Side-chain replacements in a nanobody modelled against a Streptomyces metallo-hydrolase

The target is an MBL fold metallo-hydrolase from Streptomyces, or possibly one domain of it: REVEDGDILDFGGGAVVIAVPGHTEGSIALHLPEPAVLFTGDAVANVGRTMLGVFNTDRARAIESLHRLAKLEVETAVFGHGDPIGRGATAALQAAAAATM

The starting binder is a nanobody of 123 residues: QVQLVESGGGLVQAGGSLRLSCAASGRNIRLATSAWFRQAPGKEREFVAAVKRRGRTNYADSVKGRFTISRDNAKNTVFLQMNSLKPEDTAVYYCAADPLLLANFPEDDFDYWGQGTQVTVSS

A model of the two together, with the target as the first chain:
Amino acid sequence: REVEDGDILDFGGGAVVIAVPGHTEGSIALHLPEPAVLFTGDAVANVGRTMLGVFNTDRARAIESLHRLAKLEVETAVFGHGDPIGRGATAALQAAAAATM
Amino acid sequence: QVQLVESGGGLVQAGGSLRLSCAASGRNIRLATSAWFRQAPGKEREFVAAVKRRGRTNYADSVKGRFTISRDNAKNTVFLQMNSLKPEDTAVYYCAADPLLLANFPEDDFDYWGQGTQVTVSS
């Protein structure tokens, strides 16, 4: 099934699809508000530190997508590349977004 | 896909109470953040209170201790109990909501808005 930004998938108490273009045009993240979990895909990496994902087709769009994710309350984040963050992930996302300014 | 409808506004004397309601309707209503904003005549819209799906609440300093935000997930309804009302609380009160769990509450981060309900507090 094709998914769009804002769709709610029926798992994890409701998983919200977030479009995060920049790595690819069709890149998505999933936010599970109930457990405060975010799956970033390749929009964000966590290798040594949380940072903008690499190999973006459109860096400006990738930065916008990262800033959108940094608005979320996230306890646990899981990345397409790098180790997960088990708690307090909002601060790491906000630091990553600030570093792109 | 989601419509928000406020009710419960009106005229009340200073020191009185009102309870606002915000009913959400639509398909697959999964709102993780709900908030109230208000706009007094000649002023910019300002944050009043927020409640998140996990139950956490936040309040503007000007209303702490007087206002209580709550939600009834079974009815998809958010409430604002306003006690000890003052003339400076006079404003149009707007319900806002978002499907995402927001860390902060700038008005631009909310996808859904109600039409507003007038609250007038007379001295």

The site includes a hydrophobic patch formed by the target's Ile8, Val16, Ile18, His31 and Leu72, along with Pro33 and a charged stretch from Lys71 to Glu73. In the starting nanobody, numbered sequentially, Leu100 of CDR3 covers much of the patch, while Leu101 and Ala103 make backbone hydrogen bonds with the target's Glu73 and Lys71, respectively. Lys52 of CDR2 forms a salt bridge with that glutamate, and Asp109 of CDR3 with that lysine. From CDR1, Arg30 and Ala32 reach the target's Ile8 and Pro33.

All structures, and all gains or losses in binding, come from computation rather than measurement. Each step is compared with the baseline, the best design up to that point.

Step 1 changes leucine 101 to threonine in CDR3, and predicted affinity is higher. Threonine keeps the backbone hydrogen bond to the target's Glu73 and the contact with Pro33, but no longer reaches Ala36. A few neighbouring contacts lapse, while the binder's Asp98 and Leu102 now engage the target's Lys71. The smaller, more polar side chain may let the loop settle better along this charged stretch. Thr101 enters the baseline.

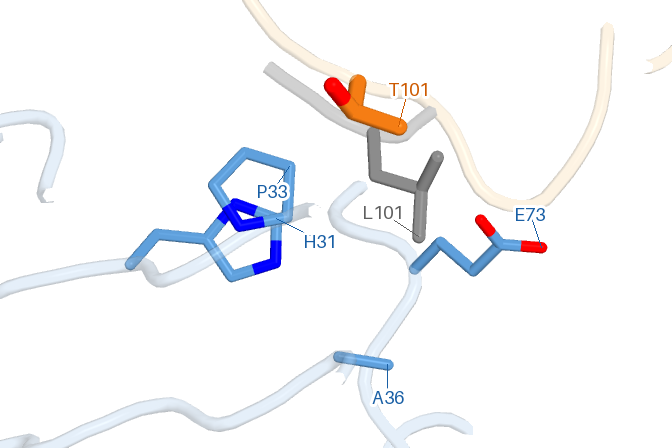
Leucine 101 to threonine near the target's His31, Pro33, Ala36 and Glu73, with the old side chain gray, the new one orange and target residues blue. In every panel, a dashed line is a polar contact in that particular model; some don't hold up in repeat predictions, and the text doesn't count them.

Step 2 changes arginine 30 to lysine in CDR1 and arginine 54 to lysine in CDR2, leaving predicted affinity about the same. Lys30 rests against the target's Ile8 as arginine did, and Lys54 adds a salt bridge to the existing contact with its Glu34. Both retain a long, positive side chain, which may explain the tolerance. The baseline keeps its arginines.

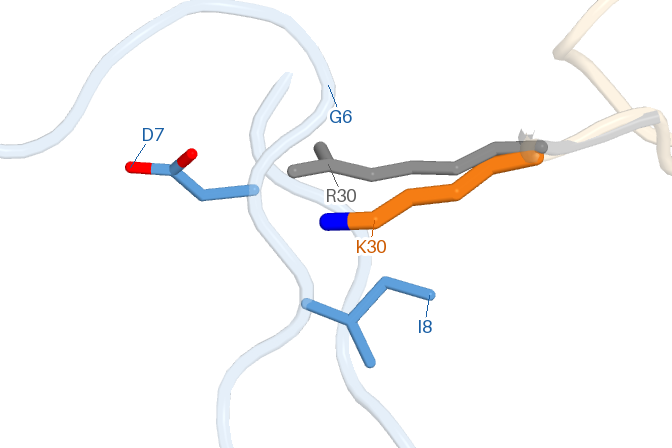
Arginine 30 to lysine beside the target's Gly6, Asp7 and Ile8.

Step 3 combines arginine 56 to tyrosine in CDR2 with alanine 103 to lysine in CDR3, giving a much poorer predicted binder. Arg56 had formed a salt bridge with the target's Glu73, whereas tyrosine finds no lasting partner. Lys103 keeps alanine's backbone bond to the target's Lys71 and its contacts with Glu73 and Thr90. The lost charge pair is the visible cost, but this step cannot apportion the blame.

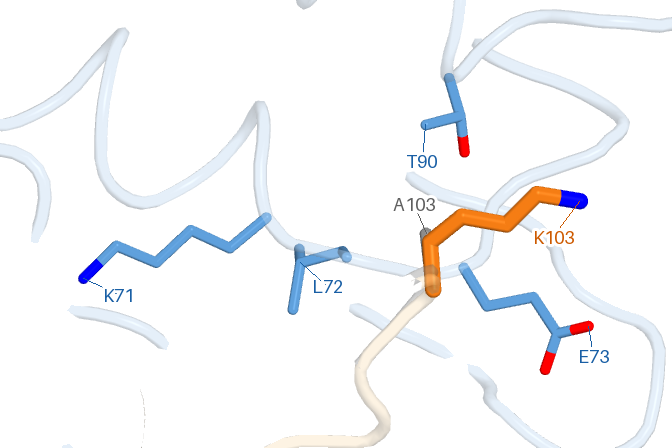
Alanine 103 to lysine among the target's Lys71, Leu72, Glu73 and Thr90.

In step 4, arginine 54 to phenylalanine and aspartate 98 to tryptophan are together expected to hurt greatly. Arg54 lay against the target's Glu34, and Asp98 of CDR3 paired with its Lys71. The variant cannot be placed reliably, so its contacts are unknown. Large neutral rings are plausibly poor substitutes where opposite charges had met.

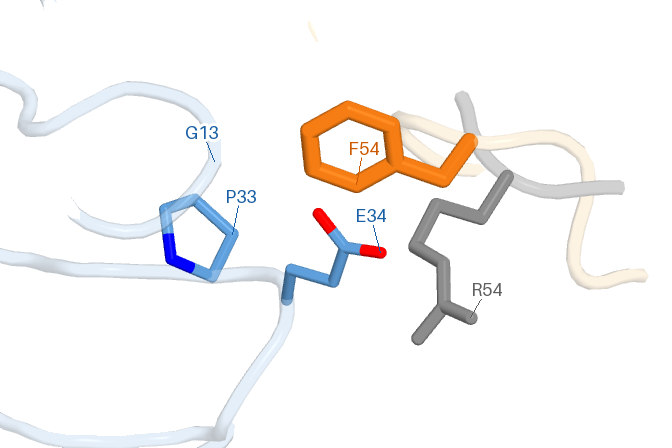
Arginine 54 to phenylalanine near the target's Gly13, Pro33 and Glu34.

Step 5 makes alanine 103 to lysine alone, and the design is less likely to bind, by the model. The contacts with the target's Lys71, Glu73 and Thr90 persist and do not explain the decline, although a long side chain may be awkward where the backbones approach so closely. The larger loss in step 3 suggests that replacing Arg56 carries its own cost.

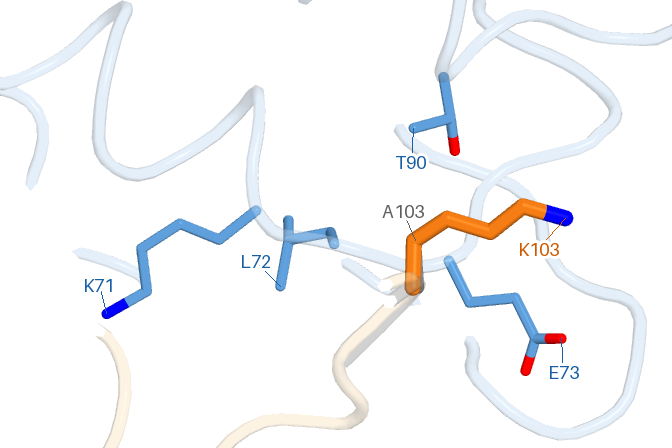
Alanine 103 to lysine, with the target's Lys71, Leu72, Glu73 and Thr90.

With lysine 52 to arginine in step 6, predicted affinity is lower. The salt bridge to the target's Glu73 disappears, and arginine only grazes that residue. Since the charge is unchanged, the pairing probably depends on lysine's reach and compact tip.

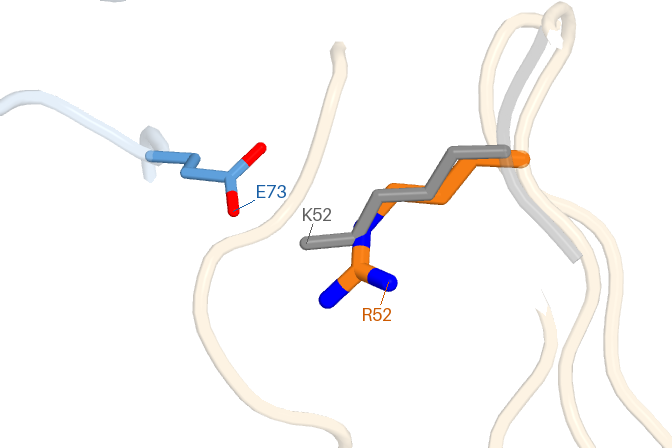
Lysine 52 to arginine next to the target's Glu73.

Step 7 pairs lysine 52 to tyrosine with threonine 101 to glutamine, and the result is far less likely to bind, by the model. Both original residues held the target's Glu73, one by charge and the other through the backbone. No dependable arrangement emerges for the variant, perhaps because both attachments are disturbed at once.

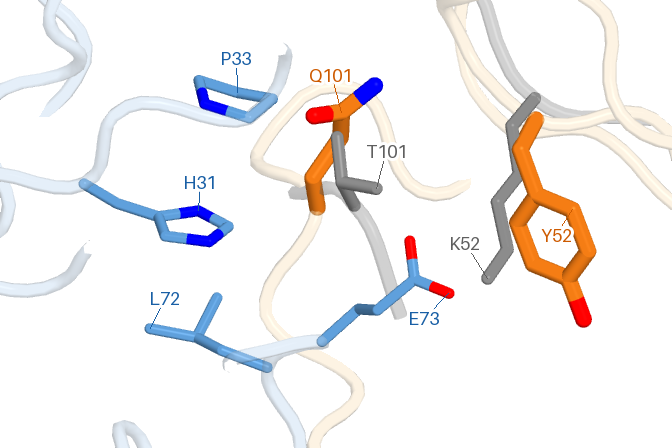
Threonine 101 to glutamine and lysine 52 to tyrosine, laid onto the earlier pose near the target's His31, Pro33, Leu72 and Glu73.

Step 8 changes arginine 54 to histidine and threonine 101 to glutamate, and predicted affinity is much lower. His54 leaves the target's Glu34 and merely brushes Pro33. Glu101 preserves the backbone bond and reaches the target's His31, but brings a negative charge close to Glu73. Repulsion there is a likely contributor, possibly compounded by the loss of Arg54.

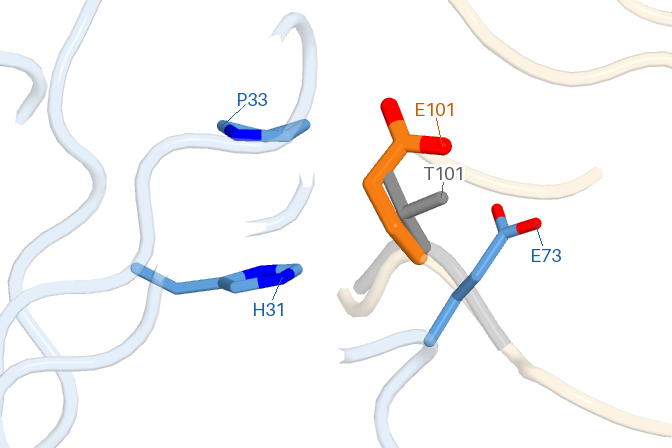
Threonine 101 to glutamate near the target's His31, Pro33 and Glu73.

Step 9 combines asparagine 28 to aspartate in CDR1 with proline 99 to arginine in CDR3, giving a better predicted binder. Neither original residue touched the target consistently. Now both meet its Ile8, and Arg99 also lies against Val16, presumably using its long hydrocarbon stem to cover more of the hydrophobic patch. The binder shifts, gaining a salt bridge from Arg30 to the target's Asp10 and losing the one from Asp98 to the target's Lys71. Credit cannot be divided, and both replacements join the baseline.

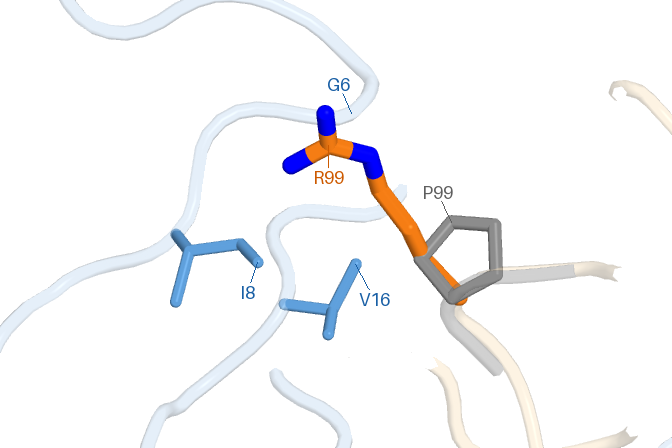
Proline 99 to arginine near the target's Gly6, Ile8 and Val16, with the old binder laid onto the new pose.

Step 10 applies alanine 103 to lysine to this baseline, where it is expected to hurt severely. The backbone bond to the target's Lys71 survives, but the residue trades contact with Glu73 for Thr90. The binder moves, and its Arg54 loses a hydrogen bond to the target's Glu34 backbone and contact with Ala36. As in step 5, lysine seems hard to accommodate here.

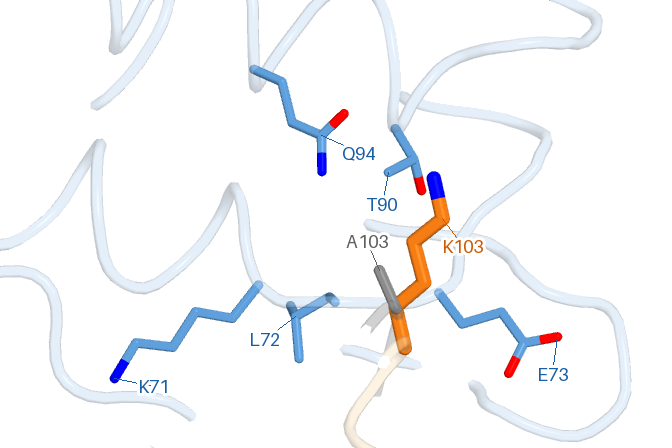
Alanine 103 to lysine among the target's Lys71, Leu72, Glu73, Thr90 and Gln94.

Leucine 102 to histidine in CDR3, step 11, yields a far poorer predicted binder. Leucine only skimmed the target's Lys71 and Glu73. Histidine presses against Lys71, while the binder's Asp109 loses close packing with that lysine and its Arg53 gains a hydrogen bond to the target's Gly13 backbone. These changes hardly explain so large a loss. Leucine may instead support the loop's shape.

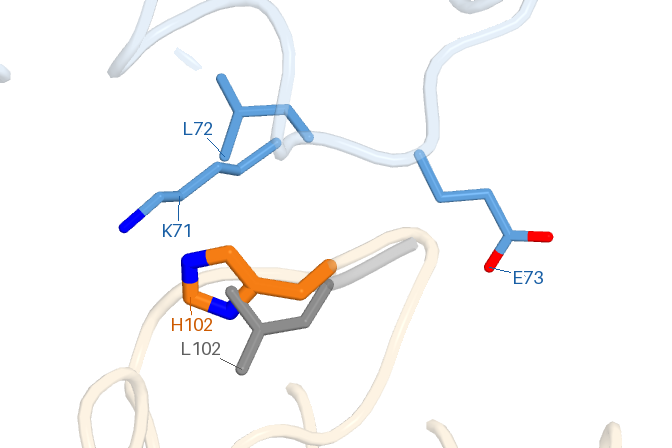
Leucine 102 to histidine beside the target's Lys71, Leu72 and Glu73.

In step 12, arginine 53 to isoleucine in CDR2 accompanies arginine 99 to methionine, and predicted affinity falls sharply. Arg53 had touched the target's Pro33 and formed a salt bridge with Glu34, while Arg99 covered Ile8 and Val16. The variant's position on the target is uncertain. Methionine could in principle cover hydrophobic residues, but both replacements remove positive charge from beside a largely acidic surface.

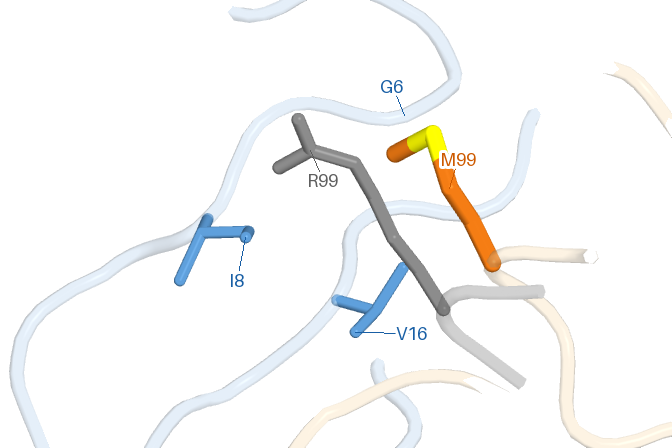
Arginine 99 to methionine near the target's Gly6, Ile8 and Val16.

Step 13 changes aspartate 28 to tyrosine and leucine 102 to phenylalanine, making the design much less likely to bind, by the model. Asp28 had touched the target's Ile8, and Leu102 sat lightly by Lys71 and Glu73. Without a trustworthy model of the complex the cause is unclear, though a ring at position 102 also fared poorly in step 11.

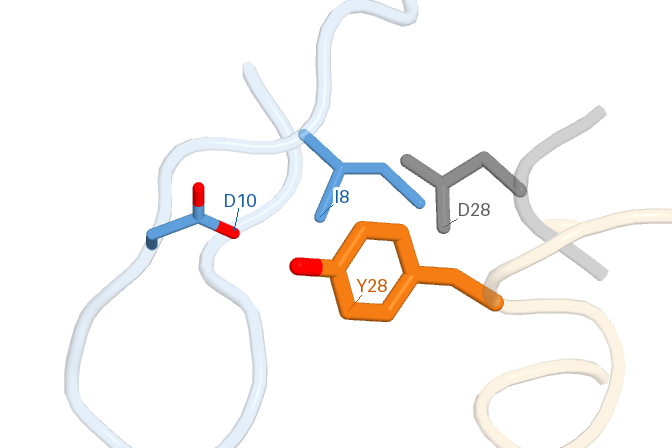
Aspartate 28 to tyrosine, laid onto the earlier pose near the target's Ile8 and Asp10.

Step 14 makes arginine 99 to tyrosine alone, and predicted affinity is far lower. Arginine had lain across the target's Ile8 and Val16, whereas the tyrosine variant has no convincing placement. Together with step 12, this suggests that hydrophobic bulk is insufficient and that arginine's flexible stem and charged tip may both matter.

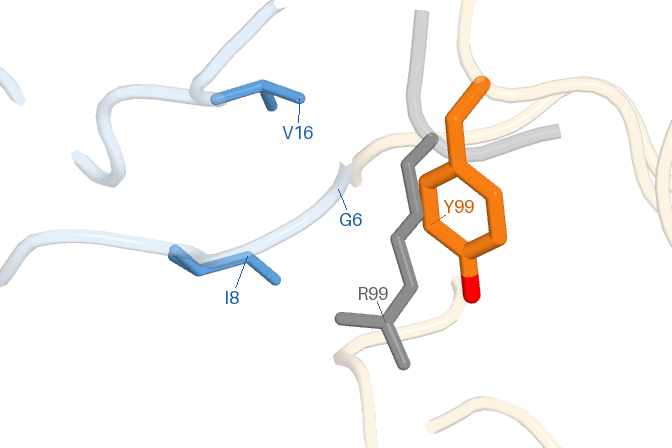
Arginine 99 to tyrosine near the target's Gly6, Ile8 and Val16.

In step 15, isoleucine 29 to serine in CDR1 and leucine 100 to valine in CDR3 are together expected to help. Position 29 stays clear of the target, and valine retains leucine's contacts with the target's Val16, Ile18, His31 and Leu72. The binder's Arg53 gains a hydrogen bond to the target's Gly13 backbone. Valine may allow a closer fit, or serine may ease the shape of CDR1, but the contacts cannot distinguish these explanations. Both are carried into the baseline.

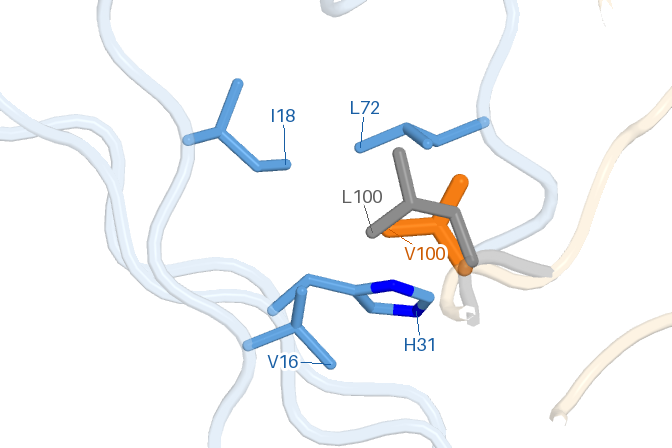
Leucine 100 to valine against the target's Val16, Ile18, His31 and Leu72.

Step 16 joins lysine 52 to histidine with alanine 103 to glutamate, and the design is a much poorer predicted binder. Both original residues touched the target's Glu73, lysine through a salt bridge. The variant cannot be positioned with confidence. Removing a positive charge and adding a negative one near that glutamate is plausibly unfavorable on both counts.

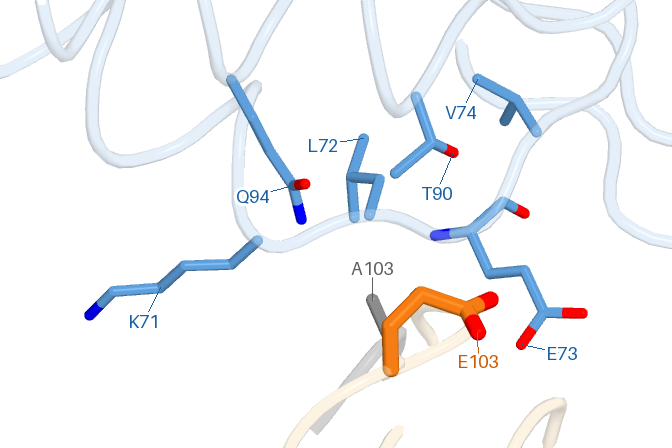
Alanine 103 to glutamate, laid onto the earlier pose near the target's Lys71, Glu73, Thr90 and Gln94.

With threonine 101 to asparagine and aspartate 109 to asparagine in step 17, predicted affinity drops steeply. Asn101 keeps the backbone bond to the target's Glu73, reaches His31 and hydrogen bonds to the Pro33 backbone. Neutral Asn109, however, loses the salt bridge to the target's Lys71, and the binder's Arg53 lets go of Gly13 and Pro33. The added contacts apparently cannot offset these losses.

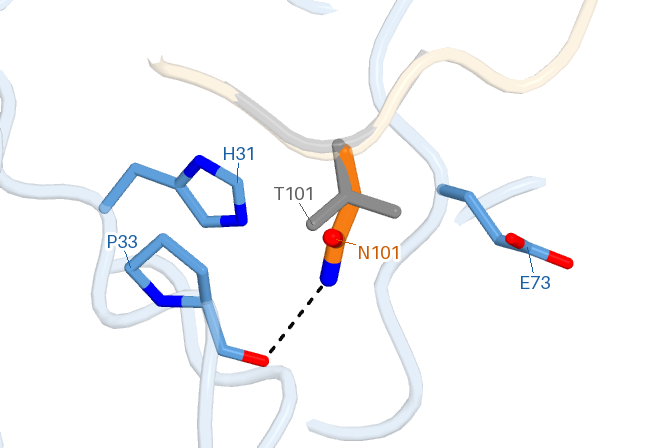
Threonine 101 to asparagine near the target's His31, Pro33 and Glu73.

Step 18 combines lysine 52 to histidine with arginine 53 to tyrosine, and the design is less likely to bind, by the model. His52 has no lasting contact with the target. Tyr53 leaves the target's Gly13, Pro33 and Glu34 for Ala36 and Glu73, so the salt bridges from both positions are gone. The decline is milder than in step 16, suggesting that Tyr53 partly compensates or that Glu103 was an added burden.

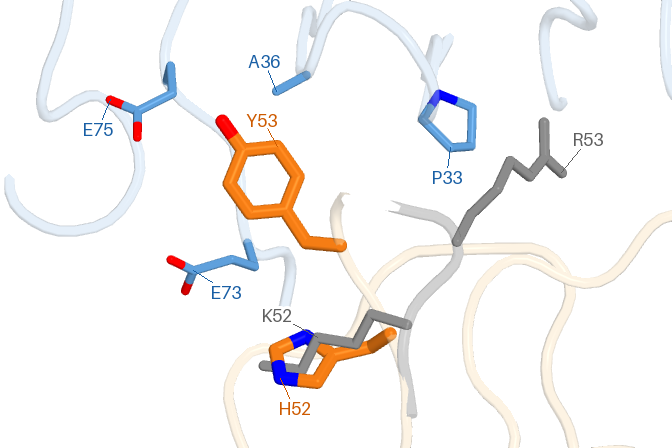
Arginine 53 to tyrosine and lysine 52 to histidine near the target's Pro33, Ala36, Glu73 and Glu75, with the old binder laid onto the new pose.

The best design overall comes from step 15 and carries Asp28, Ser29, Arg99, Val100 and Thr101. It is a far better predicted binder than the start, and its interface is modelled with confidence. Its sequence is: QVQLVESGGGLVQAGGSLRLSCAASGRDSRLATSAWFRQAPGKEREFVAAVKRRGRTNYADSVKGRFTISRDNAKNTVFLQMNSLKPEDTAVYYCAADRVTLANFPEDDFDYWGQGTQVTVSS

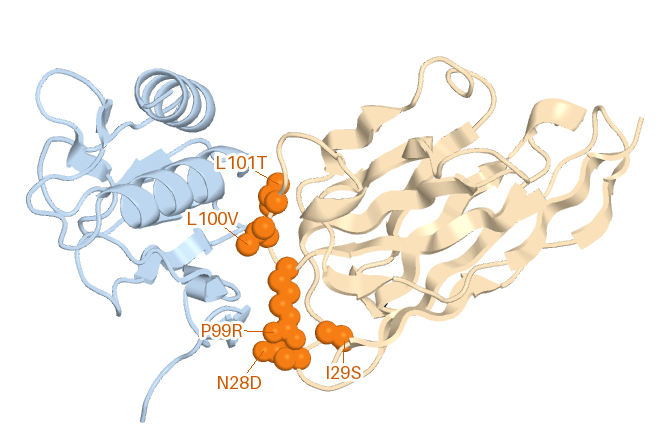
The final complex, with the target pale blue, the binder pale orange and side chains that differ from the start as orange spheres.

Against this target, the predictions favor a CDR3 that covers the hydrophobic patch and bonds backbone to backbone with the target's Lys71 and Glu73. This calls for a branched hydrophobic residue at position 100, threonine at 101, leucine at 102 and a small residue such as alanine at 103. Arginine suits position 99, where it covers the target's Ile8 and Val16 and, in the final model, hydrogen bonds to the Gly6 backbone.

Around this core, the predictions favor complementary charges. The binder's Lys52 and Arg56 pair with the target's Glu73, Arg53 with Glu34, Arg30 with Asp10, and Asp109 with Lys71, while Arg54 bonds to the Glu34 backbone. They disfavor lysine at 103, histidine at 102, tyrosine at 99 and even arginine at 52. Designs that put acids near the target's Glu73 or exchange charge pairs for neutral side chains also fare poorly in the model, although that evidence comes from combined replacements.